# Mutating a minibinder against an ArsR/SmtB family transcription factor

The target is an ArsR/SmtB family transcription factor from Actinomycetes.

Target sequence: MVKYMDGLDAVATALAHPGRRQAVTLLGSGPASSSRLAGVLGIGLPAMHKHLAVLTTAGLIESTKAGRVVTHRLLVEPLRRYAGWLAERSAFWNTQLDALADAFAAPAGEPSRAPGDPDGDA

Starting binder: PSAAIRASLRRIPDVLRNGGSVQSLVSAVTEHTATVLAALGGVPEDYDDVSDEASRRALRWMLGLDDDDDDDD

Predicted structure:
């Protein structure tokens, strides 16, 4: 099996933590220092550095040092690739979500027909 | 919970198709991830490490990245 999806797994894992989601959201508006990110998230620098390491390993950010300041910026390409992969799997996910509804909660009713069409605009 | 996951998934193609901003892309992806995790019962409160194998496997399965569970050694 080709491991063409290595980066996708790393991105999904990196985004599992709400603090890392907040960090990525802030970086979506522009580069930020470690101190700014820690301050906005309300966490200490050691915790922020752990999150930044995970994000770096997933390829979601890059960091540059100018003097005493380390600035982080979002790398959009890996995130765009991940989003594109999710979009391609949309029909697959409709089928899997019906199965998960059965596994996690009582269904409101069984699917009346296989979904041949996408859901309407929402 | 499945309706929420479907809604979050459908937002993603919209953002890509409309040439959305980086902020819109980030919002769509992070909201989908949060919605999937909420459907799975959330991340443990003391979770500070991404090495949590159960949460990682569940998220990968939901995203269709790897469906094989092989513990043969």
């Amino acid at each position: 099996m080709v491991k063409y999806m290595d980066g996708l797994d790393a991105v999904a894992t990196a985004l599992a933590h709400p603090g890392r989601r907040q960090a990525v959201t802030l970086l979506g508006s522009g580069p930020a220092s470690s101190s700014r990110l820690a301050g906005v998230l309300g966490i200490g620098l050691p915790a922020m550095h752990k999150h930044l390491a995970v994000l770096t390993t997933a390829g979601l950010i890059e960091s540059t040092k100018a003097g005493r300041v380390v600035t982080h910026r979002l790398l959009v390409e890996p995130l765009r690739r991940y989003a594109g992969w999710l979009a391609e799997r949309s029909a697959f996910w409709n089928t899997q979500l019906d199965a998960l509804a059965d596994a996690f909660a009582a269904p409101a009713g069984e699917p009346s027909r296989a979904p041949g069409d996408p859901d309407g605009d929402a | 919970p499945s309706a929420a996951i479907r809604a979050s998934l459908r937002r993603i193609p919209d953002v890509l198709r409309n040439g959305g901003s980086v902020q819109s892309l980030v919002s769509a992806v992070t909201e989908h991830t949060a919605t999937v995790l909420a459907a799975l019962g959330g991340v443990p409160e003391d979770y500070d490490d991404v090495s949590d194998e159960a949460s990682r496997r569940a998220l990968r399965w939901m995203l269709g990245l790897d469906d094989d569970d092989d513990d043969d050694d």

Every structure and binding outcome here is a computer prediction, and none comes from an experiment.

## 1. What does I5M/A34F do?

I5M/A34F weakens predicted binding, so the starting design remains the incumbent, the best so far. Binder Ile5 in helix 1 rests against target Leu97, while Ala34 in helix 2 grazes target Arg21. Phenylalanine may be too bulky there, but the mutant has no reliable pose to check.

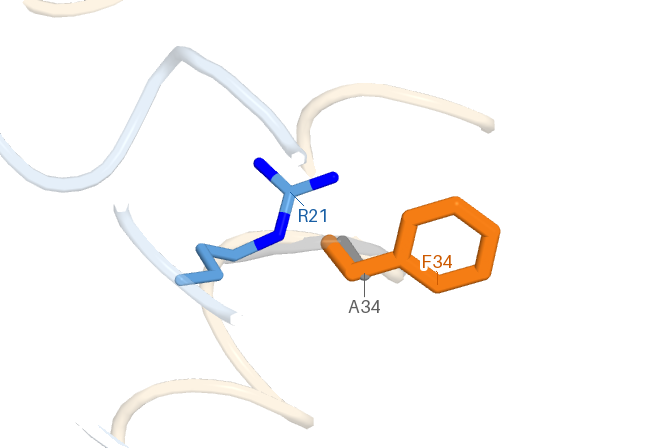
A34F beside target Arg21, with the old side chain gray, the new one orange and target residues blue. Only one of the repeated predictions is pictured each time, with dashes for its possible hydrogen bonds; the description keeps to bonds found in a majority of the models.

## 2. How does R10Q/L25Y/H32Q/M62K fare?

With R10Q/L25Y/H32Q/M62K, predicted binding is weaker and the mutations are dropped. Originally, binder Arg10 brushes target Ser90, Leu25 meets target Leu79 and Arg80, His32 meets target Leu86, and Met62 meets target Trp93. Adding polarity against greasy partners could be costly, though the new pose is too uncertain to tell.

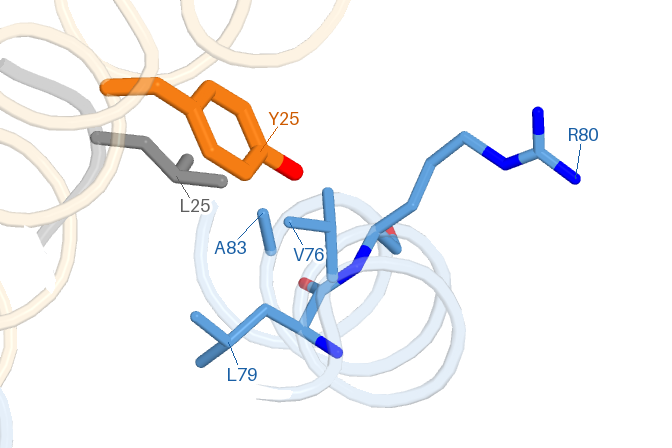
L25Y among target Val76, Leu79, Arg80 and Ala83.

## 3. What happens with L25A/L63V?

Predicted binding weakens with L25A/L63V, and the incumbent stays. Both binder leucines shrink, including Leu63 in helix 3, which lies against target Tyr82, Leu86 and Trp93. No dependable pose emerges, but shorter side chains plausibly leave hydrophobic gaps.

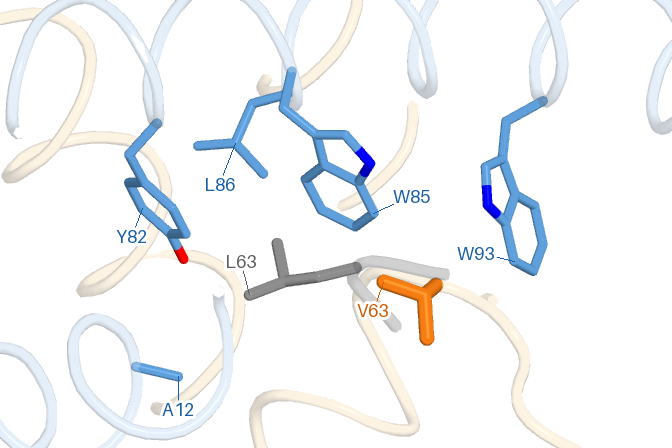
L63V near target Tyr82, Trp85, Leu86 and Trp93.

## 4. Where does S2W/Q23S/M62I/G64W lead?

S2W/Q23S/M62I/G64W leaves predicted binding about the same and is not kept. Where binder Gly64 hardly touched, tryptophan covers target Trp85, Arg89 and Phe92. Binder Ser23 trades packing on target Ser29 for a hydrogen bond to the target's Gly28 backbone. However, binder Ile62 loses target Trp93 and Trp2 only skims target Leu97, so gains and losses may cancel.

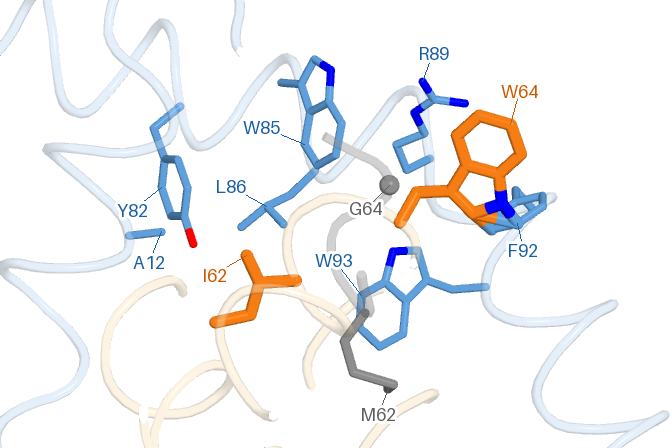
G64W and M62I with target Trp85, Arg89, Phe92 and Trp93.

## 5. What comes of I12M/Q23E?

I12M/Q23E gives stronger predicted binding and becomes the incumbent. Binder Met12 keeps isoleucine's partners, target Ala83 and Leu86. In helix 2, Glu23 hydrogen-bonds to target Ser29 where glutamine only packed, and a carboxylate suits that hydroxyl. Binder Ile5 and His32 also reach target Trp93. Neither mutation can be credited alone.

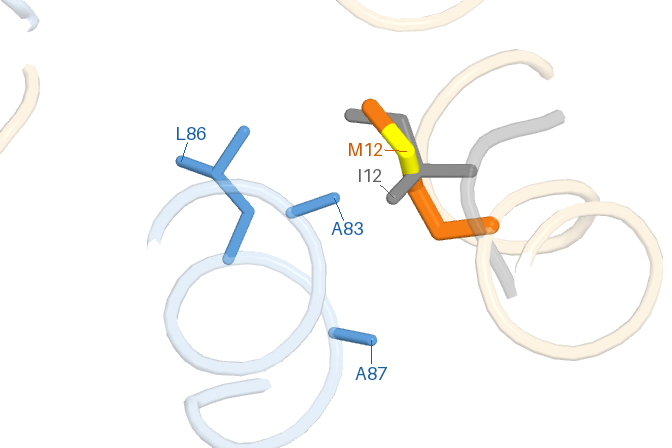
I12M beside target Ala83, Leu86 and Ala87.

## 6. Does S51N/D52A/R60F/M62A change anything?

Predicted binding holds roughly level with S51N/D52A/R60F/M62A, so the incumbent stands. Helix 3 gives up salt bridges from Asp52 to target Arg20 and from Arg60 to target Asp9, and Asn51 makes no lasting contact. Possibly in compensation, binder Phe60 packs against target Asp9 and Ala12, while Ala62 swaps methionine's packing for a backbone hydrogen bond to target Gln96.

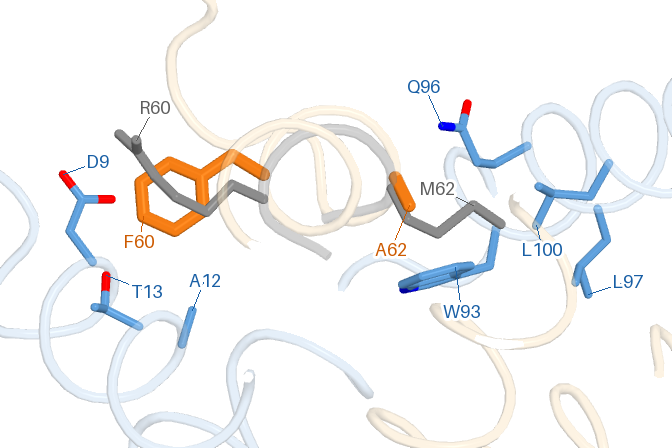
M62A and R60F with target Asp9, Ala12, Trp93 and Gln96.

## 7. What about S2P/M62F/D69A?

S2P/M62F/D69A strengthens predicted binding and is carried forward. The contacts offer little explanation: binder Ser2 and Met62 both touched target Leu97, yet none of the new side chains holds a steady contact. Any benefit may be indirect, as binder Leu9 gains target Ser90 and Met12 gains target Ala87.

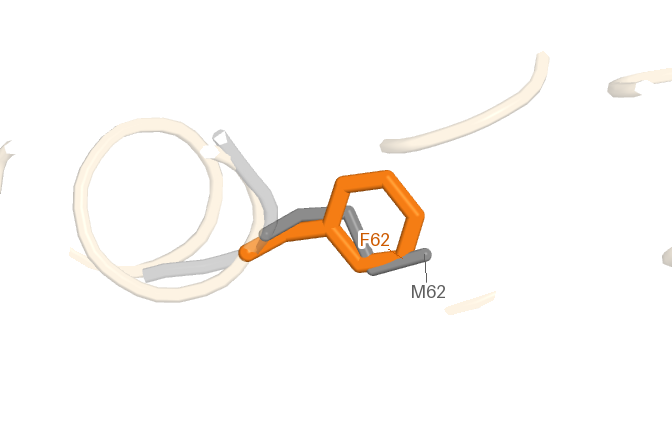
M62F, with the old binder overlaid on the new pose and no target residue close enough to draw.

## 8. How does M12I/D52E/D67S compare?

M12I/D52E/D67S barely alters predicted binding and is set aside. Binder Ile12 loses target Ala87 but retains Ala83 and Leu86. Binder Glu52 preserves aspartate's salt bridge to target Arg20, and position 67 has no stable partner before or after.

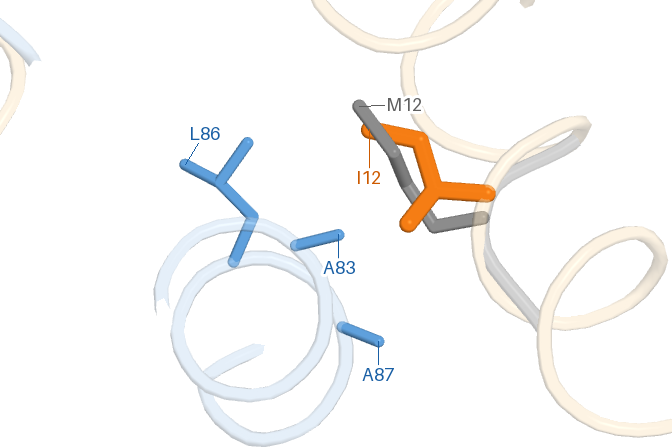
M12I by target Ala83, Leu86 and Ala87, with the old binder overlaid on the new pose.

## 9. What is the effect of H32I/L37F?

Predicted binding is much weaker with H32I/L37F, which is discarded. In helix 2, Ile32 hardly reaches target Leu86, which histidine lay against, and Phe37 inherits leucine's contact with target Ala16. Looser packing or a crowded ring could contribute, but these small changes do not clearly explain so large a drop.

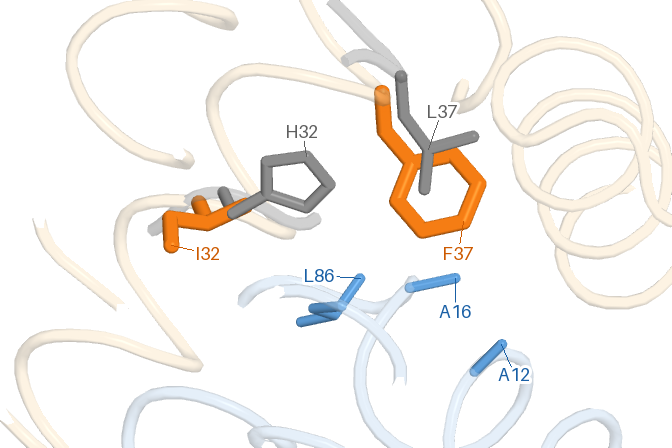
L37F and H32I near target Ala12, Ala16 and Leu86, with the old binder overlaid.

## 10. What follows from Y47F/D52E/D66M/D68A?

Y47F/D52E/D66M/D68A takes over as the incumbent, with stronger predicted binding. In the binder's loop, Phe47 only grazes target His17, giving up tyrosine's broader packing and a backbone hydrogen bond. Binder Glu52 keeps the bridge to target Arg20, and positions 66 and 68 remain unengaged.

Elsewhere, binder Phe62 gains target Leu97 and Leu63 gains target Trp93. Removing two aspartates may help helix 3 settle against this hydrophobic surface.

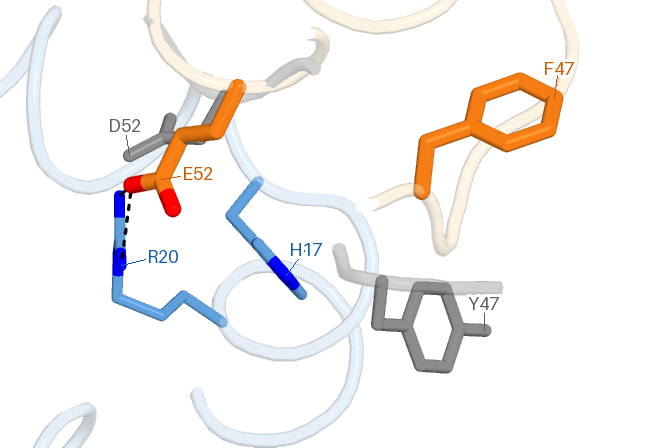
Y47F and D52E near target His17 and Arg20, with the old binder overlaid.

## 11. How does V26L/E45L turn out?

V26L/E45L makes predicted binding far weaker and goes no further. Binder Val26 sits against target Val24 and Thr25, whereas leucine meets Val24, Leu74 and Leu79. The pose shifts, and contacts with target Arg21, Arg80 and Leu97 disappear. Since binder loop position 45 has no steady partner either way, an oversized Leu26 is the likelier cause.

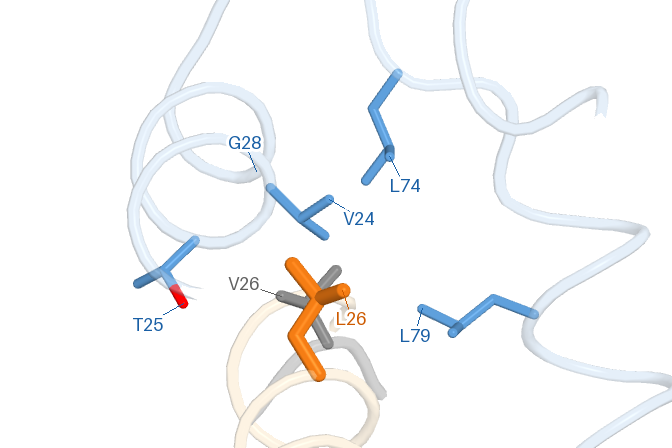
V26L among target Val24, Thr25, Leu74 and Leu79.

## 12. What does E45V/E52K/L63A do?

Under E45V/E52K/L63A, predicted binding weakens sharply, and the incumbent is retained. Binder Lys52 replaces a salt bridge with a charge like that of target Arg20. Binder Ala63 loses leucine's hold on target Tyr82, Trp85 and Trp93, echoing the shortening in step 3. Position 45 stays unengaged, while binder Arg60 loses its bridge to target Asp9. The damage could have several sources.

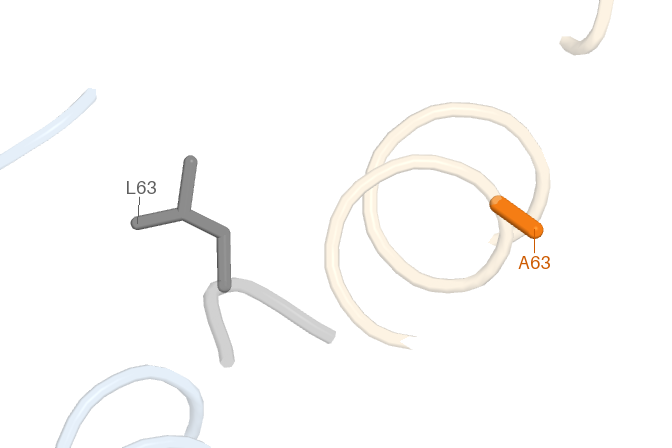
L63A, with the old binder overlaid and no target residue within drawing range.

## 13. Does P13A/S55A make a difference?

Predicted binding is stronger with P13A/S55A, the new incumbent. Binder Ala55 nestles against target Ala16, which serine hardly touched, a natural pairing of methyl groups. Binder Ala13 has less contact with target Ala87 than proline did, but may steady helix 1. Binder Leu63 also gains target Leu8, and Met66 gains target Trp85, though helix 1 sheds some contacts.

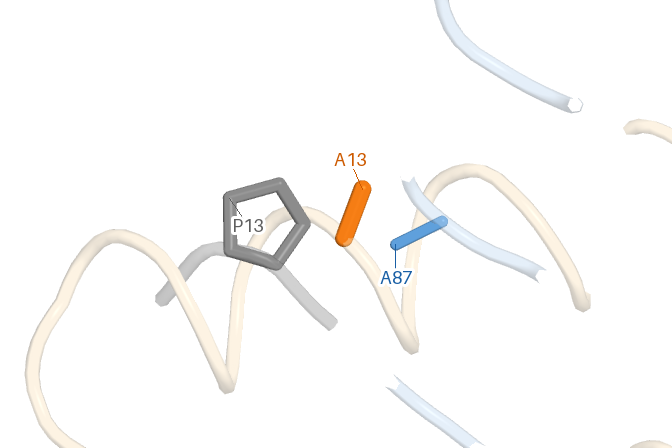
P13A next to target Ala87.

## 14. Where does T30V/P44D leave things?

T30V/P44D yields similar predicted binding and is not adopted. Binder Val30 lies against target Arg21 as the similarly shaped threonine did, suggesting the hydroxyl is dispensable. Loop position 44 stays clear of the target. Backbone hydrogen bonds from binder Met66 and Asp67 to target Arg89 vanish without evident cost.

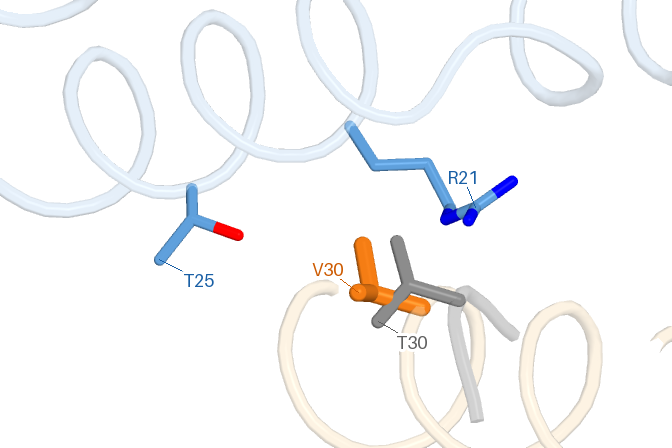
T30V near target Arg21 and Thr25.

## 15. What happens with M12I/T30V?

Predicted binding again shows little change with M12I/T30V, so the incumbent remains. Binder Ile12 keeps target Ala83 but loses Leu86, while Val30 still meets target Arg21. Together with steps 8 and 14, this suggests both positions tolerate these conservative swaps.

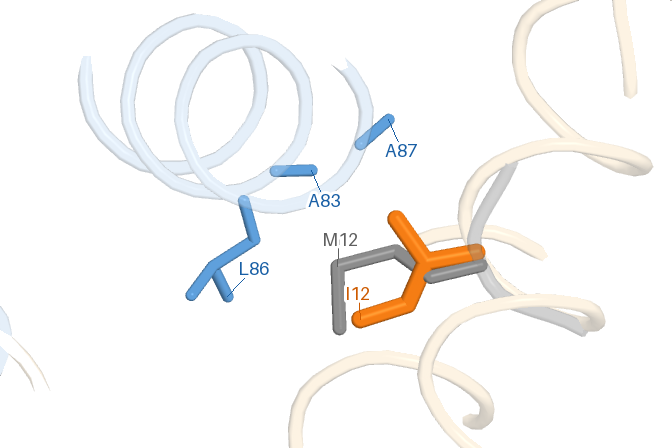
M12I near target Ala83, Leu86 and Ala87, with the old binder overlaid.

## 16. How does V22I/A69I fare?

V22I/A69I leaves predicted binding essentially unchanged and is passed over. Binder Ile22 takes valine's place against target Val76. Binder Ala69 by now touches target Phe92 and Trp93, and isoleucine does the same. The extra bulk apparently fits but finds no new partners.

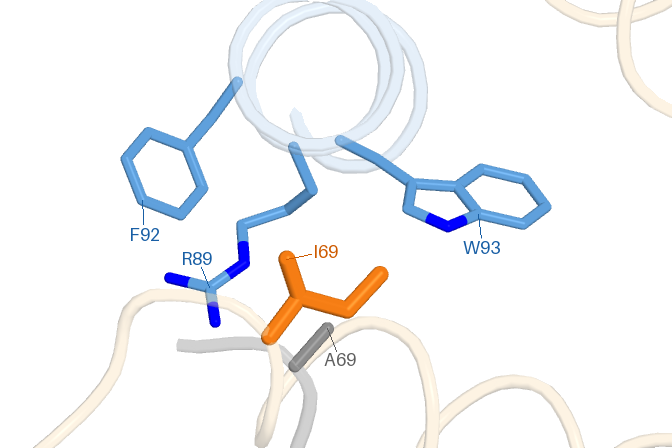
A69I beside target Arg89, Phe92 and Trp93.

## 17. What comes of H32F/D67S?

H32F/D67S weakens predicted binding greatly, and the incumbent stays. Binder Phe32 presses on target Leu86, which histidine now only brushes. Binder Ser67 keeps aspartate's contacts with target Met5 and Trp85, but backbone hydrogen bonds from positions 66 and 67 to target Arg89 disappear. Step 14 tolerated that loss, and step 8 tolerated D67S in an earlier design, so suspicion falls on Phe32, although the contacts do not settle it.

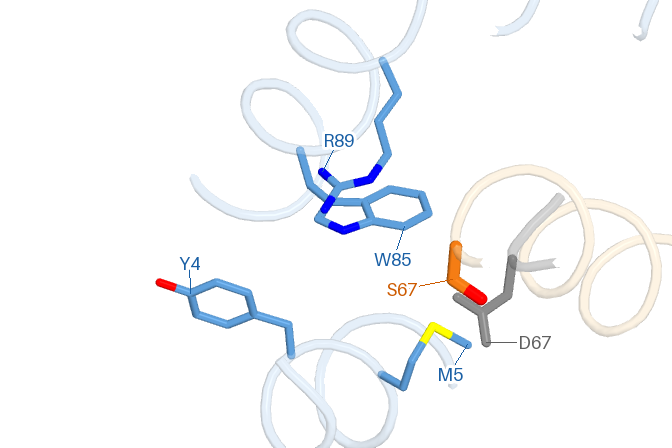
D67S near target Tyr4, Met5, Trp85 and Arg89.

## What does this target want from a binder?

The best design comes from step 13 and also carries the mutations of steps 5, 7 and 10. Its predicted binding is far stronger than the starting design's, and its interface is modelled with confidence.

Final binder: PPAAIRASLRRMADVLRNGGSVESLVSAVTEHTATVLAALGGVPEDFDDVSEEAARRALRWFLGLMDAADDDD

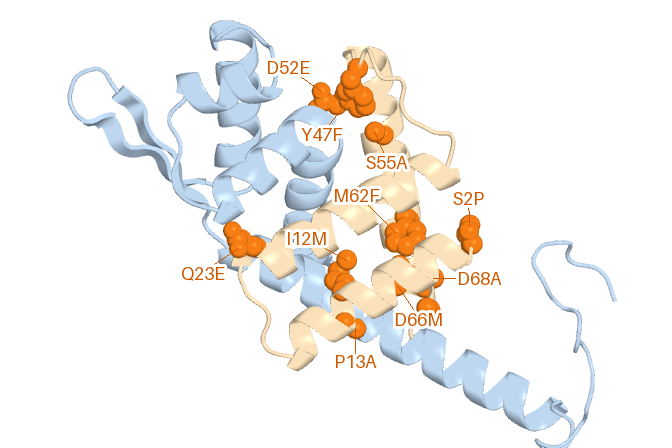
The final complex, with the target pale blue, the binder pale orange and side chains that differ from the start as orange spheres.

The predictions favor a hydrophobic core of well-fitted side chains. Binder Leu9, Met12 and Leu16 cover target Ala83, Leu86 and Ser90, while Val22, Leu25, Val26 and Val29 line the target's surface around Val24, Val76, Leu79 and Arg80. In helix 3, small Ala55 suits target Ala16, Leu59 meets target Ala12, and Leu63, Met66 and Ala69 engage target Tyr82, Trp85, Phe92 and Trp93 between them.

Around that core, the models favor complementary polar groups: binder Glu23 for target Ser29, an acid at 52 for target Arg20, Arg60 for target Asp9, and Asp70 for target Arg89. The bridges at 52 and 60 appear negotiable, given step 6.

The predictions argue against shortening binder Leu63, enlarging Val26, replacing Leu25 or His32, or putting a positive charge at 52. Each was tried only alongside other mutations, so these warnings remain inferences.